# Fitting a nanobody to the helical face of SGO_1052

The site on UPF0223 protein SGO_1052 from Streptococcus gordonii poses a problem of mixed chemistry. Its helices set leucine, alanine and valine among glutamates and small polar residues, beside an N-terminal loop. A binder has to cover the nonpolar surface without burying polar groups that lack partners. Every structure and effect on binding described here is computed, not measured.

Target sequence: MNKNYSYPLDLSWSTEELASVLSFLNDVEKAYESKVSAQQLLGSYAVFKEVVPSKAEEKRIGREFESVSGYSLYRAVQAAKNTEKGMISLGK

Starting nanobody (VHH): QVQLVESGGGMVQPGGSLRLSCAASGFTFGDWPMHWVRRAPGKGPEWVSTIMSSSRYSYYADSVKGRFTISRDNAKNTLYLQMNSLKPEDTALYYCAKDNGGPPGGKLVKLYWGQGTQVTVSS

Numbering is sequential along each chain, not by an antibody scheme. Each mutant is made from, and compared with, the best design so far, called the incumbent.

## 1. G101N, G106V, V109Y, L111Q

This set of CDR3 substitutions is computed to be strongly unfavorable. In the incumbent, binder V109 rests against target A19 and S20, its backbone hydrogen-bonding to the serine, while binder L111 meets target T15. The mutant cannot be placed reliably, so crowding by the larger tyrosine is only a possibility.

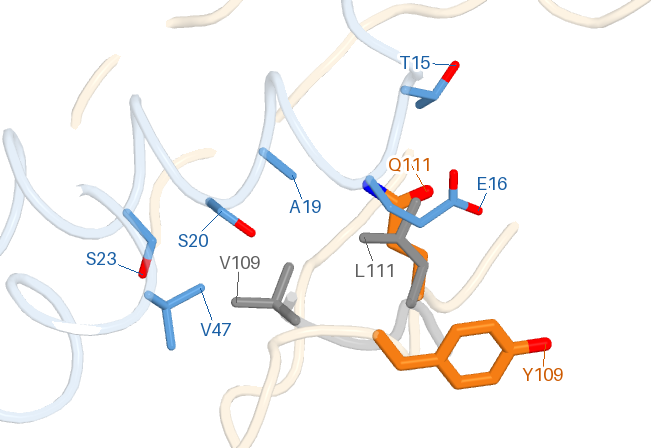
V109Y and L111Q near target T15, A19 and S20, with old side chains gray, new ones orange and target residues blue. Here and below, any dashes link polar atoms that lie close in one sampled model; the description keeps to bonds found in a majority of the models.

## 2. S53W, D99N, L108W

Together these are computed to be unfavorable. Binder W53 gives up serine's side-chain hydrogen bond to target N26 and bonds to target E29, which loses its bond from binder S54. Binder N99 engages target A19, and binder W108 trades target E16 for V51. The new contacts may not repay the disturbed CDR2 hydrogen bonding.

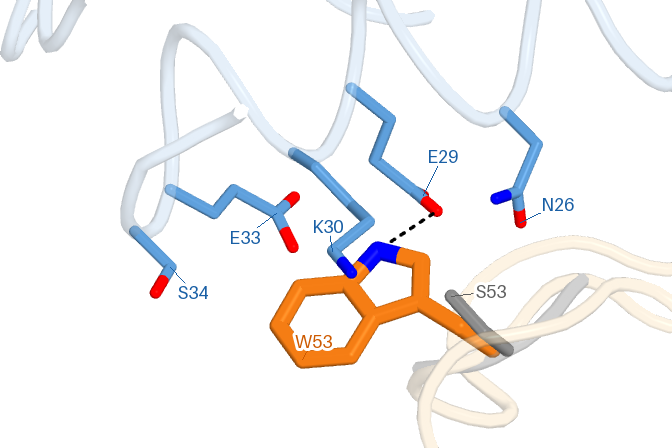
S53W with target N26, E29, K30 and S34.

## 3. S53M, D99N, L108G

The computed effect is strongly unfavorable, and no dependable binding geometry emerges. Methionine lacks the hydroxyl that binder S53 offers target N26, and glycine removes the side chain covering target E16 and E17. Either loss could matter, and neither is separated from D99N.

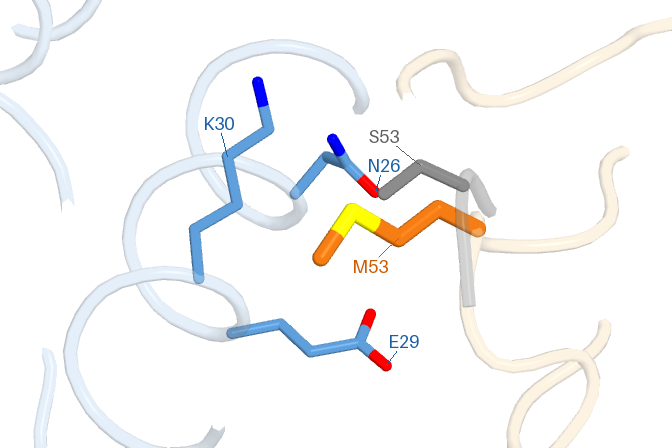
S53M beside target N26, E29 and K30.

## 4. E46Y, S53K, G106Y

This mutant is also computed to be strongly unfavorable. Its placement is too uncertain to read contacts from. In the incumbent, binder E46 has no steady partner and G106 only grazes the target, making the lost S53 hydroxyl a plausible cause, though the added tyrosines could also interfere.

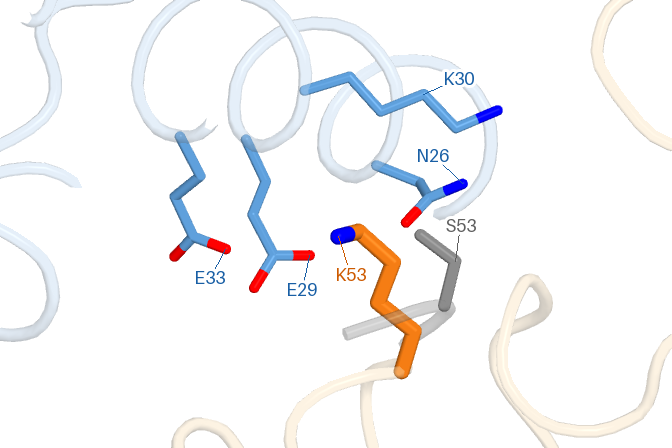
S53K with target N26, E29, K30 and E33.

## 5. W47H, S53L, S54H, G106H

The combination comes out as unfavorable in the calculation. Binder H47 keeps target L18, leaves L9 and reaches Y7 and A19. Binder L53 touches target N26 without hydrogen-bonding to it, binder H54 still bonds to target E29, and binder H106 meets target A46. Losing the N26 bonds or the broad framework indole may outweigh the gains.

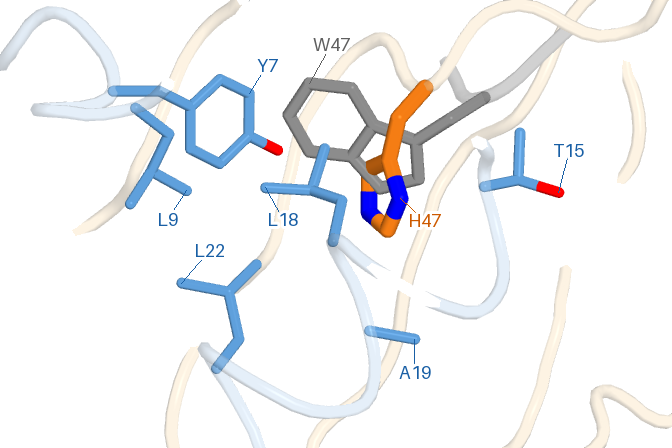
W47H among target Y7, L9, L18 and A19.

## 6. M52L

M52L alone is computed to be favorable and becomes the incumbent. This CDR2 side chain stays against target N26 and E29 while exchanging L22 and L25 for F65. Next to it, binder S53 and S54 gain hydrogen bonds to target E29. The shorter, branched leucine may seat the loop better around that glutamate.

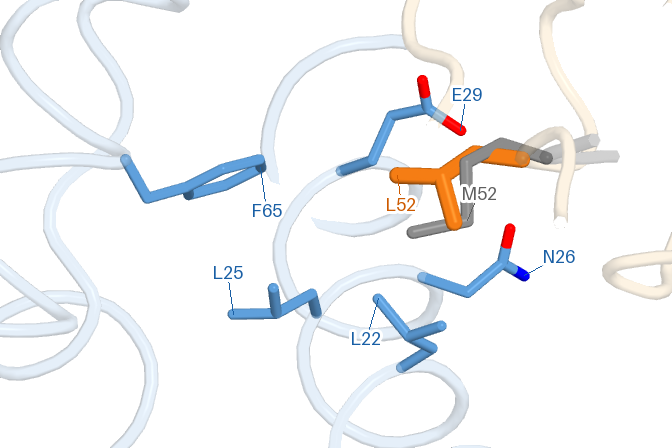
M52L with target L22, L25, N26, E29 and F65.

## 7. D99V, G102P, V109P

These CDR3 changes are computed to be unfavorable. Binder V99 gains contact with target A19, and binder P102 with target G43 and S44. Binder P109, however, loses valine's close fit and its backbone hydrogen bond to target S20. Proline has no amide hydrogen to donate, which makes this position a reasonable suspect.

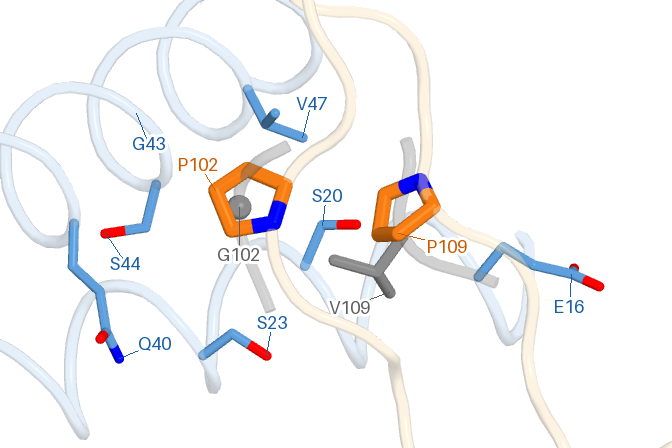
V109P and G102P near target S20, G43, S44 and V47.

## 8. S54H

S54H is computed to be neutral and is not kept. Histidine preserves serine's hydrogen bonding to target E29 and adds a bond to target S34, but binder S53 loses its bond to E29 and binder L52 leaves target F65. The gains and losses appear to cancel.

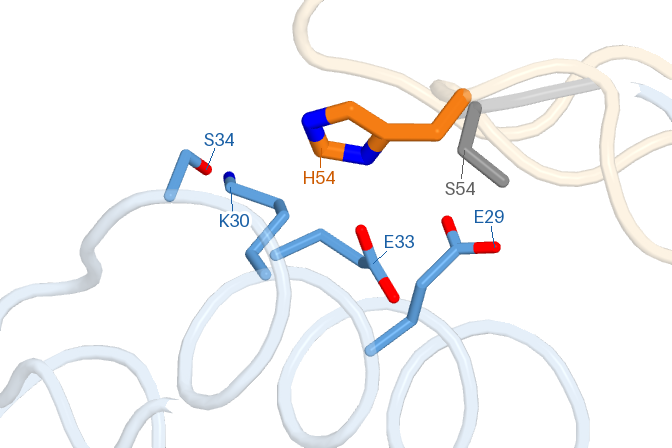
S54H beside target E29, K30, E33 and S34.

## 9. D31Q, E46T, G102W

The calculation finds this trio favorable, and all three carry forward. Binder W102 spreads over target Q40, G43, S44 and V47, a patch that glycine hardly reaches. Binder Q31 adds a backbone hydrogen bond to target N26, while framework position 46 remains marginal. Better CDR3 coverage is a likely contributor, though it is not isolated.

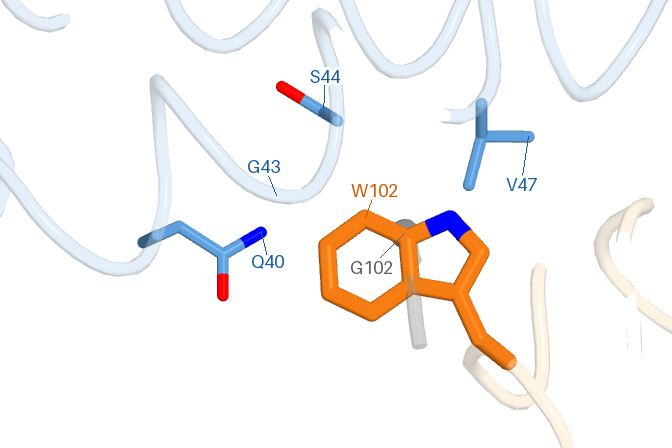
G102W with target Q40, G43, S44 and V47, the old binder superimposed on the new pose.

## 10. D99P, W102P, P104S, L108P

This mutant is computed to be favorable and replaces the incumbent. Binder P99 loses aspartate's hydrogen bond to target S23, and binder P102 keeps only target Q40, but the unchanged binder P103 now lies against target S23 and S44. Binder P108 retains target E16 and E17, and binder S104 skims target V47. The contacts alone do not explain the gain; the prolines may stiffen CDR3 in a suitable shape.

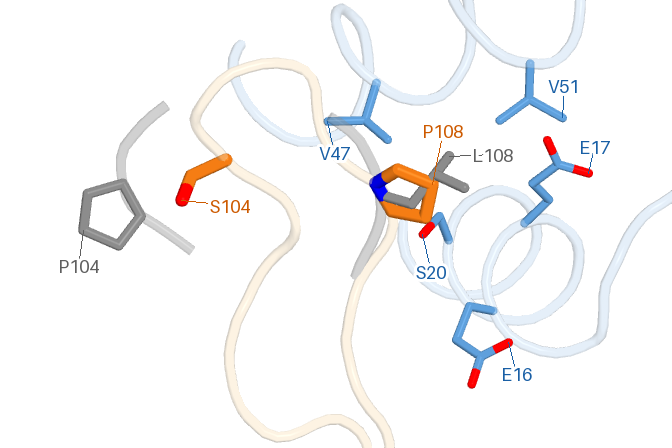
L108P and P104S near target E16, E17 and V47.

## 11. Q31D, T46E, S55G, P99V

The computed result is essentially unchanged, so the incumbent stays. Binder D31 keeps the backbone bond to target K30 and adds one to N26, while binder positions 46, 55 and 99 contribute little contact before or after. CDR2 loses some contact with target E29, perhaps offset by new contacts along the target's N-terminal loop.

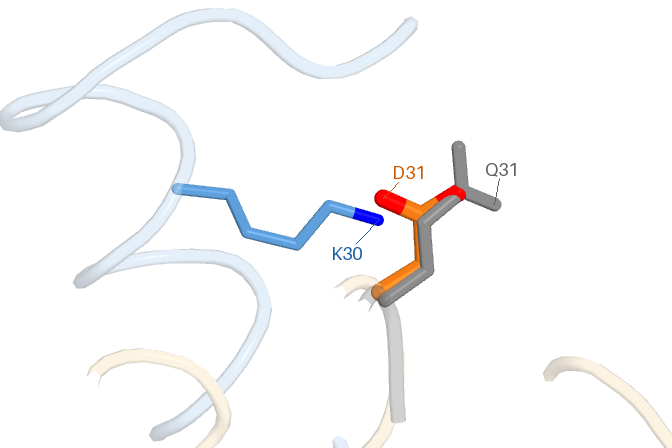
Q31D beside target K30.

## 12. S54K

S54K is computed to be unfavorable. Lysine looks like a natural partner for target E29, yet no salt bridge forms. The backbone bond survives, but the side-chain hydrogen bonds to E29 from binder positions 53 and 54 disappear. Serine and histidine at 54 both make such a bond, suggesting that donor placement matters more than charge.

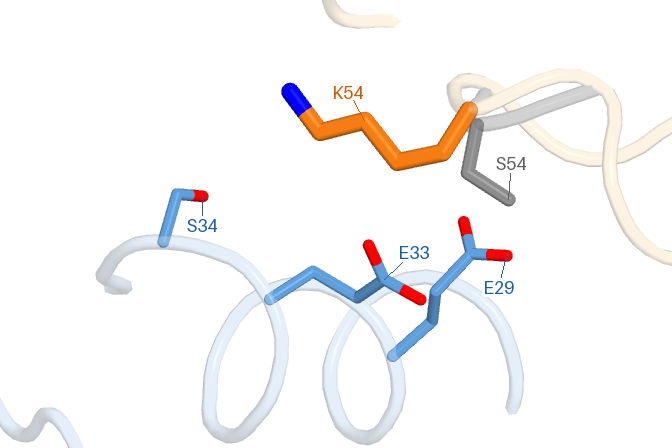
S54K with target E29, E33 and S34.

## 13. P108L

Restoring leucine is computed to be neutral, and proline stays. Either binder residue lies against target E16 and E17, presumably using their aliphatic portions. Proline at 108 therefore seems unnecessary for the gain in mutant 10.

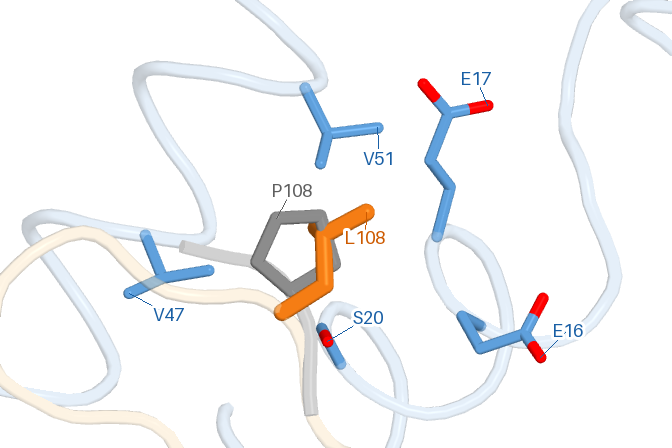
P108L near target E16, E17 and S20.

## 14. Q31D, R56K, S58T

These substitutions make no appreciable computed difference and are set aside. Binder D31 keeps the backbone bond to target K30. Binder K56 preserves arginine's salt bridge to target E33 but approaches the like-charged target K92. Binder T58 engages target N2 and the K3 backbone, where serine only brushes the loop.

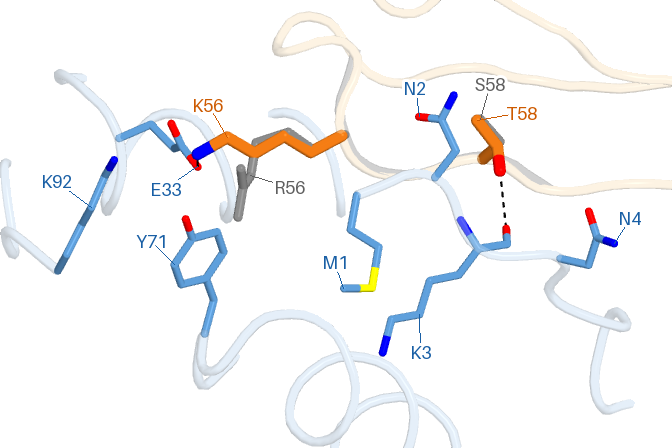
R56K and S58T with target N2, K3, E33 and K92.

## 15. W47V, L52Y, P108N, L111S

This group is computed to be strongly unfavorable, and the modelled complex is unreliable. In the incumbent, binder W47 covers target L18, and binder L52 fits among target L25, N26, E29 and F65. Shrinking the first and enlarging the second could spoil that fit, while the CDR3 changes remove nonpolar surface near target T15 to E17.

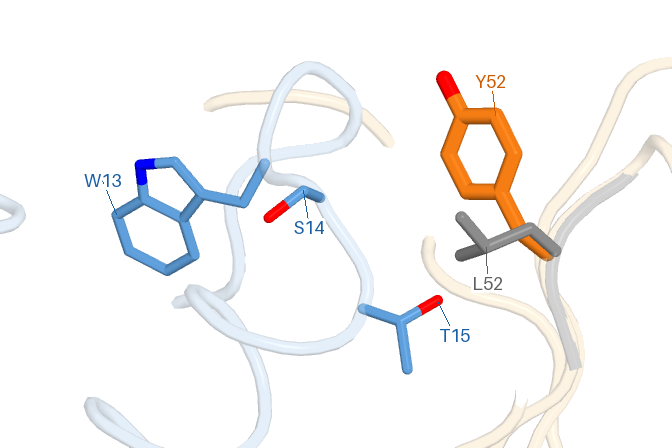
L52Y with target W13, S14 and T15, the old binder superimposed on the new pose.

## 16. Q31D, S55G, R56K

The computed effect is slightly favorable, and this mutant becomes the incumbent. Binder D31 retains the backbone bond to target K30, and binder K56 lies against target E33 while keeping the salt bridge. Binder G55 gives up a faint contact with target N2. Each substitution also appears in a neutral mutant, so the small gain has no clear source.

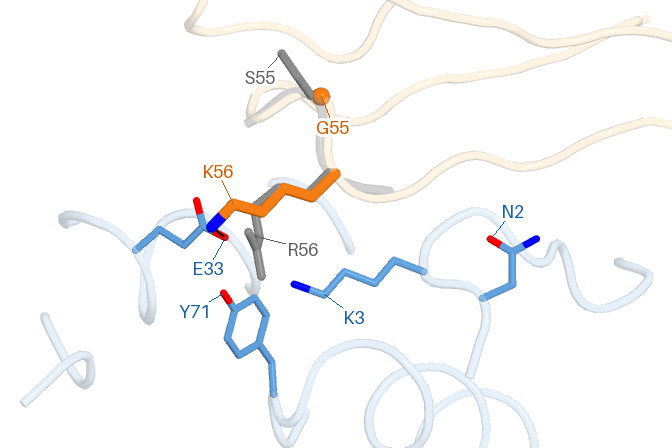
R56K and S55G near target N2, K3, E33 and Y71.

## 17. T46E, S58T, P99V

Taken together, these are computed to be neutral and do not carry forward. Binder T58 hydrogen-bonds to the backbone of target N4, a residue that serine already engages. Binder positions 46 and 99 stay on the fringe of the interface, consistent with their apparent tolerance.

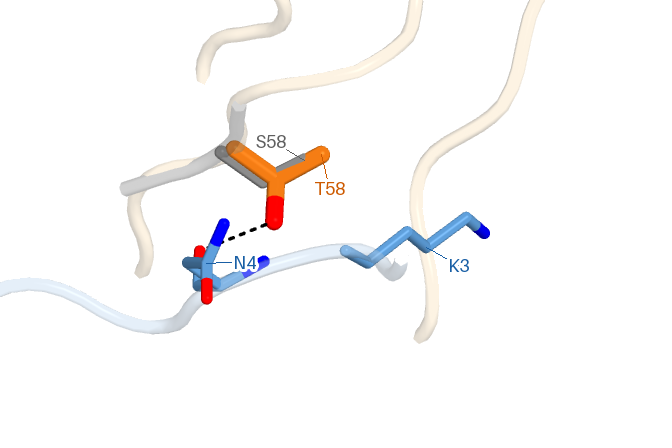
S58T beside target K3 and N4.

## 18. W32Y

W32Y leaves predicted binding about the same, and tryptophan stays. Either aromatic residue in CDR1 only grazes target N26. Elsewhere, lost hydrogen bonds to target E29 and N4 may be balanced by new contacts with target Y7 and P8.

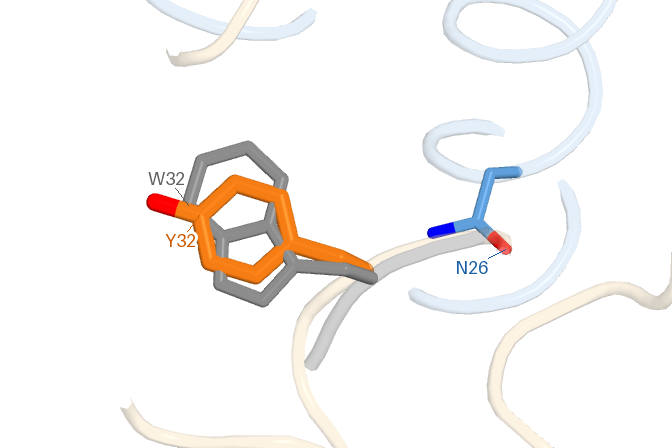
W32Y beside target N26.

## The resulting design

Mutant 16 is the best overall and is computed to be far more favorable than the start, with a confidently predicted interface. It carries E46T, M52L, S55G, R56K, D99P, G102P, P104S and L108P, with position 31 back at aspartate.

Final sequence: QVQLVESGGGMVQPGGSLRLSCAASGFTFGDWPMHWVRRAPGKGPTWVSTILSSGKYSYYADSVKGRFTISRDNAKNTLYLQMNSLKPEDTALYYCAKPNGPPSGGKPVKLYWGQGTQVTVSS

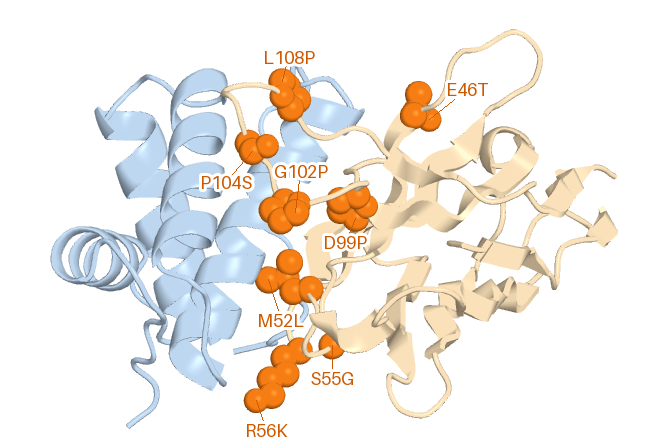
The whole final complex, target pale blue and binder pale orange, with side chains that differ from the start as orange spheres.

## What this target wants from a binder

The predictions favor a CDR2 fitted closely around target N26 and E29. Leucine at binder 52 is the only gain isolated by a single substitution. Serine at 53 hydrogen-bonds to both target residues, position 54 suits a well-placed donor such as serine or histidine, and either lysine or arginine at 56 pairs with target E33.

Nonpolar coverage supports this polar core. Binder W47 covers target L18, and binder T50 and Y59 cover target L22. The favored CDR3 is rich in proline, with binder P102 and P103 over target Q40, S23, S44 and V47. Proline or leucine serves at binder 108, and binder V109 meets target A19 while bonding through its backbone to target S20.

The predictions argue against lysine at binder 54. Less certainly, because the changes come in groups, they also disfavor large residues at 53, tyrosine at 52, and replacing W47, V109 or L111. Overall, they favor preserving the hydrogen bonds to target N26, E29 and S20 over adding bulk or charge at their expense.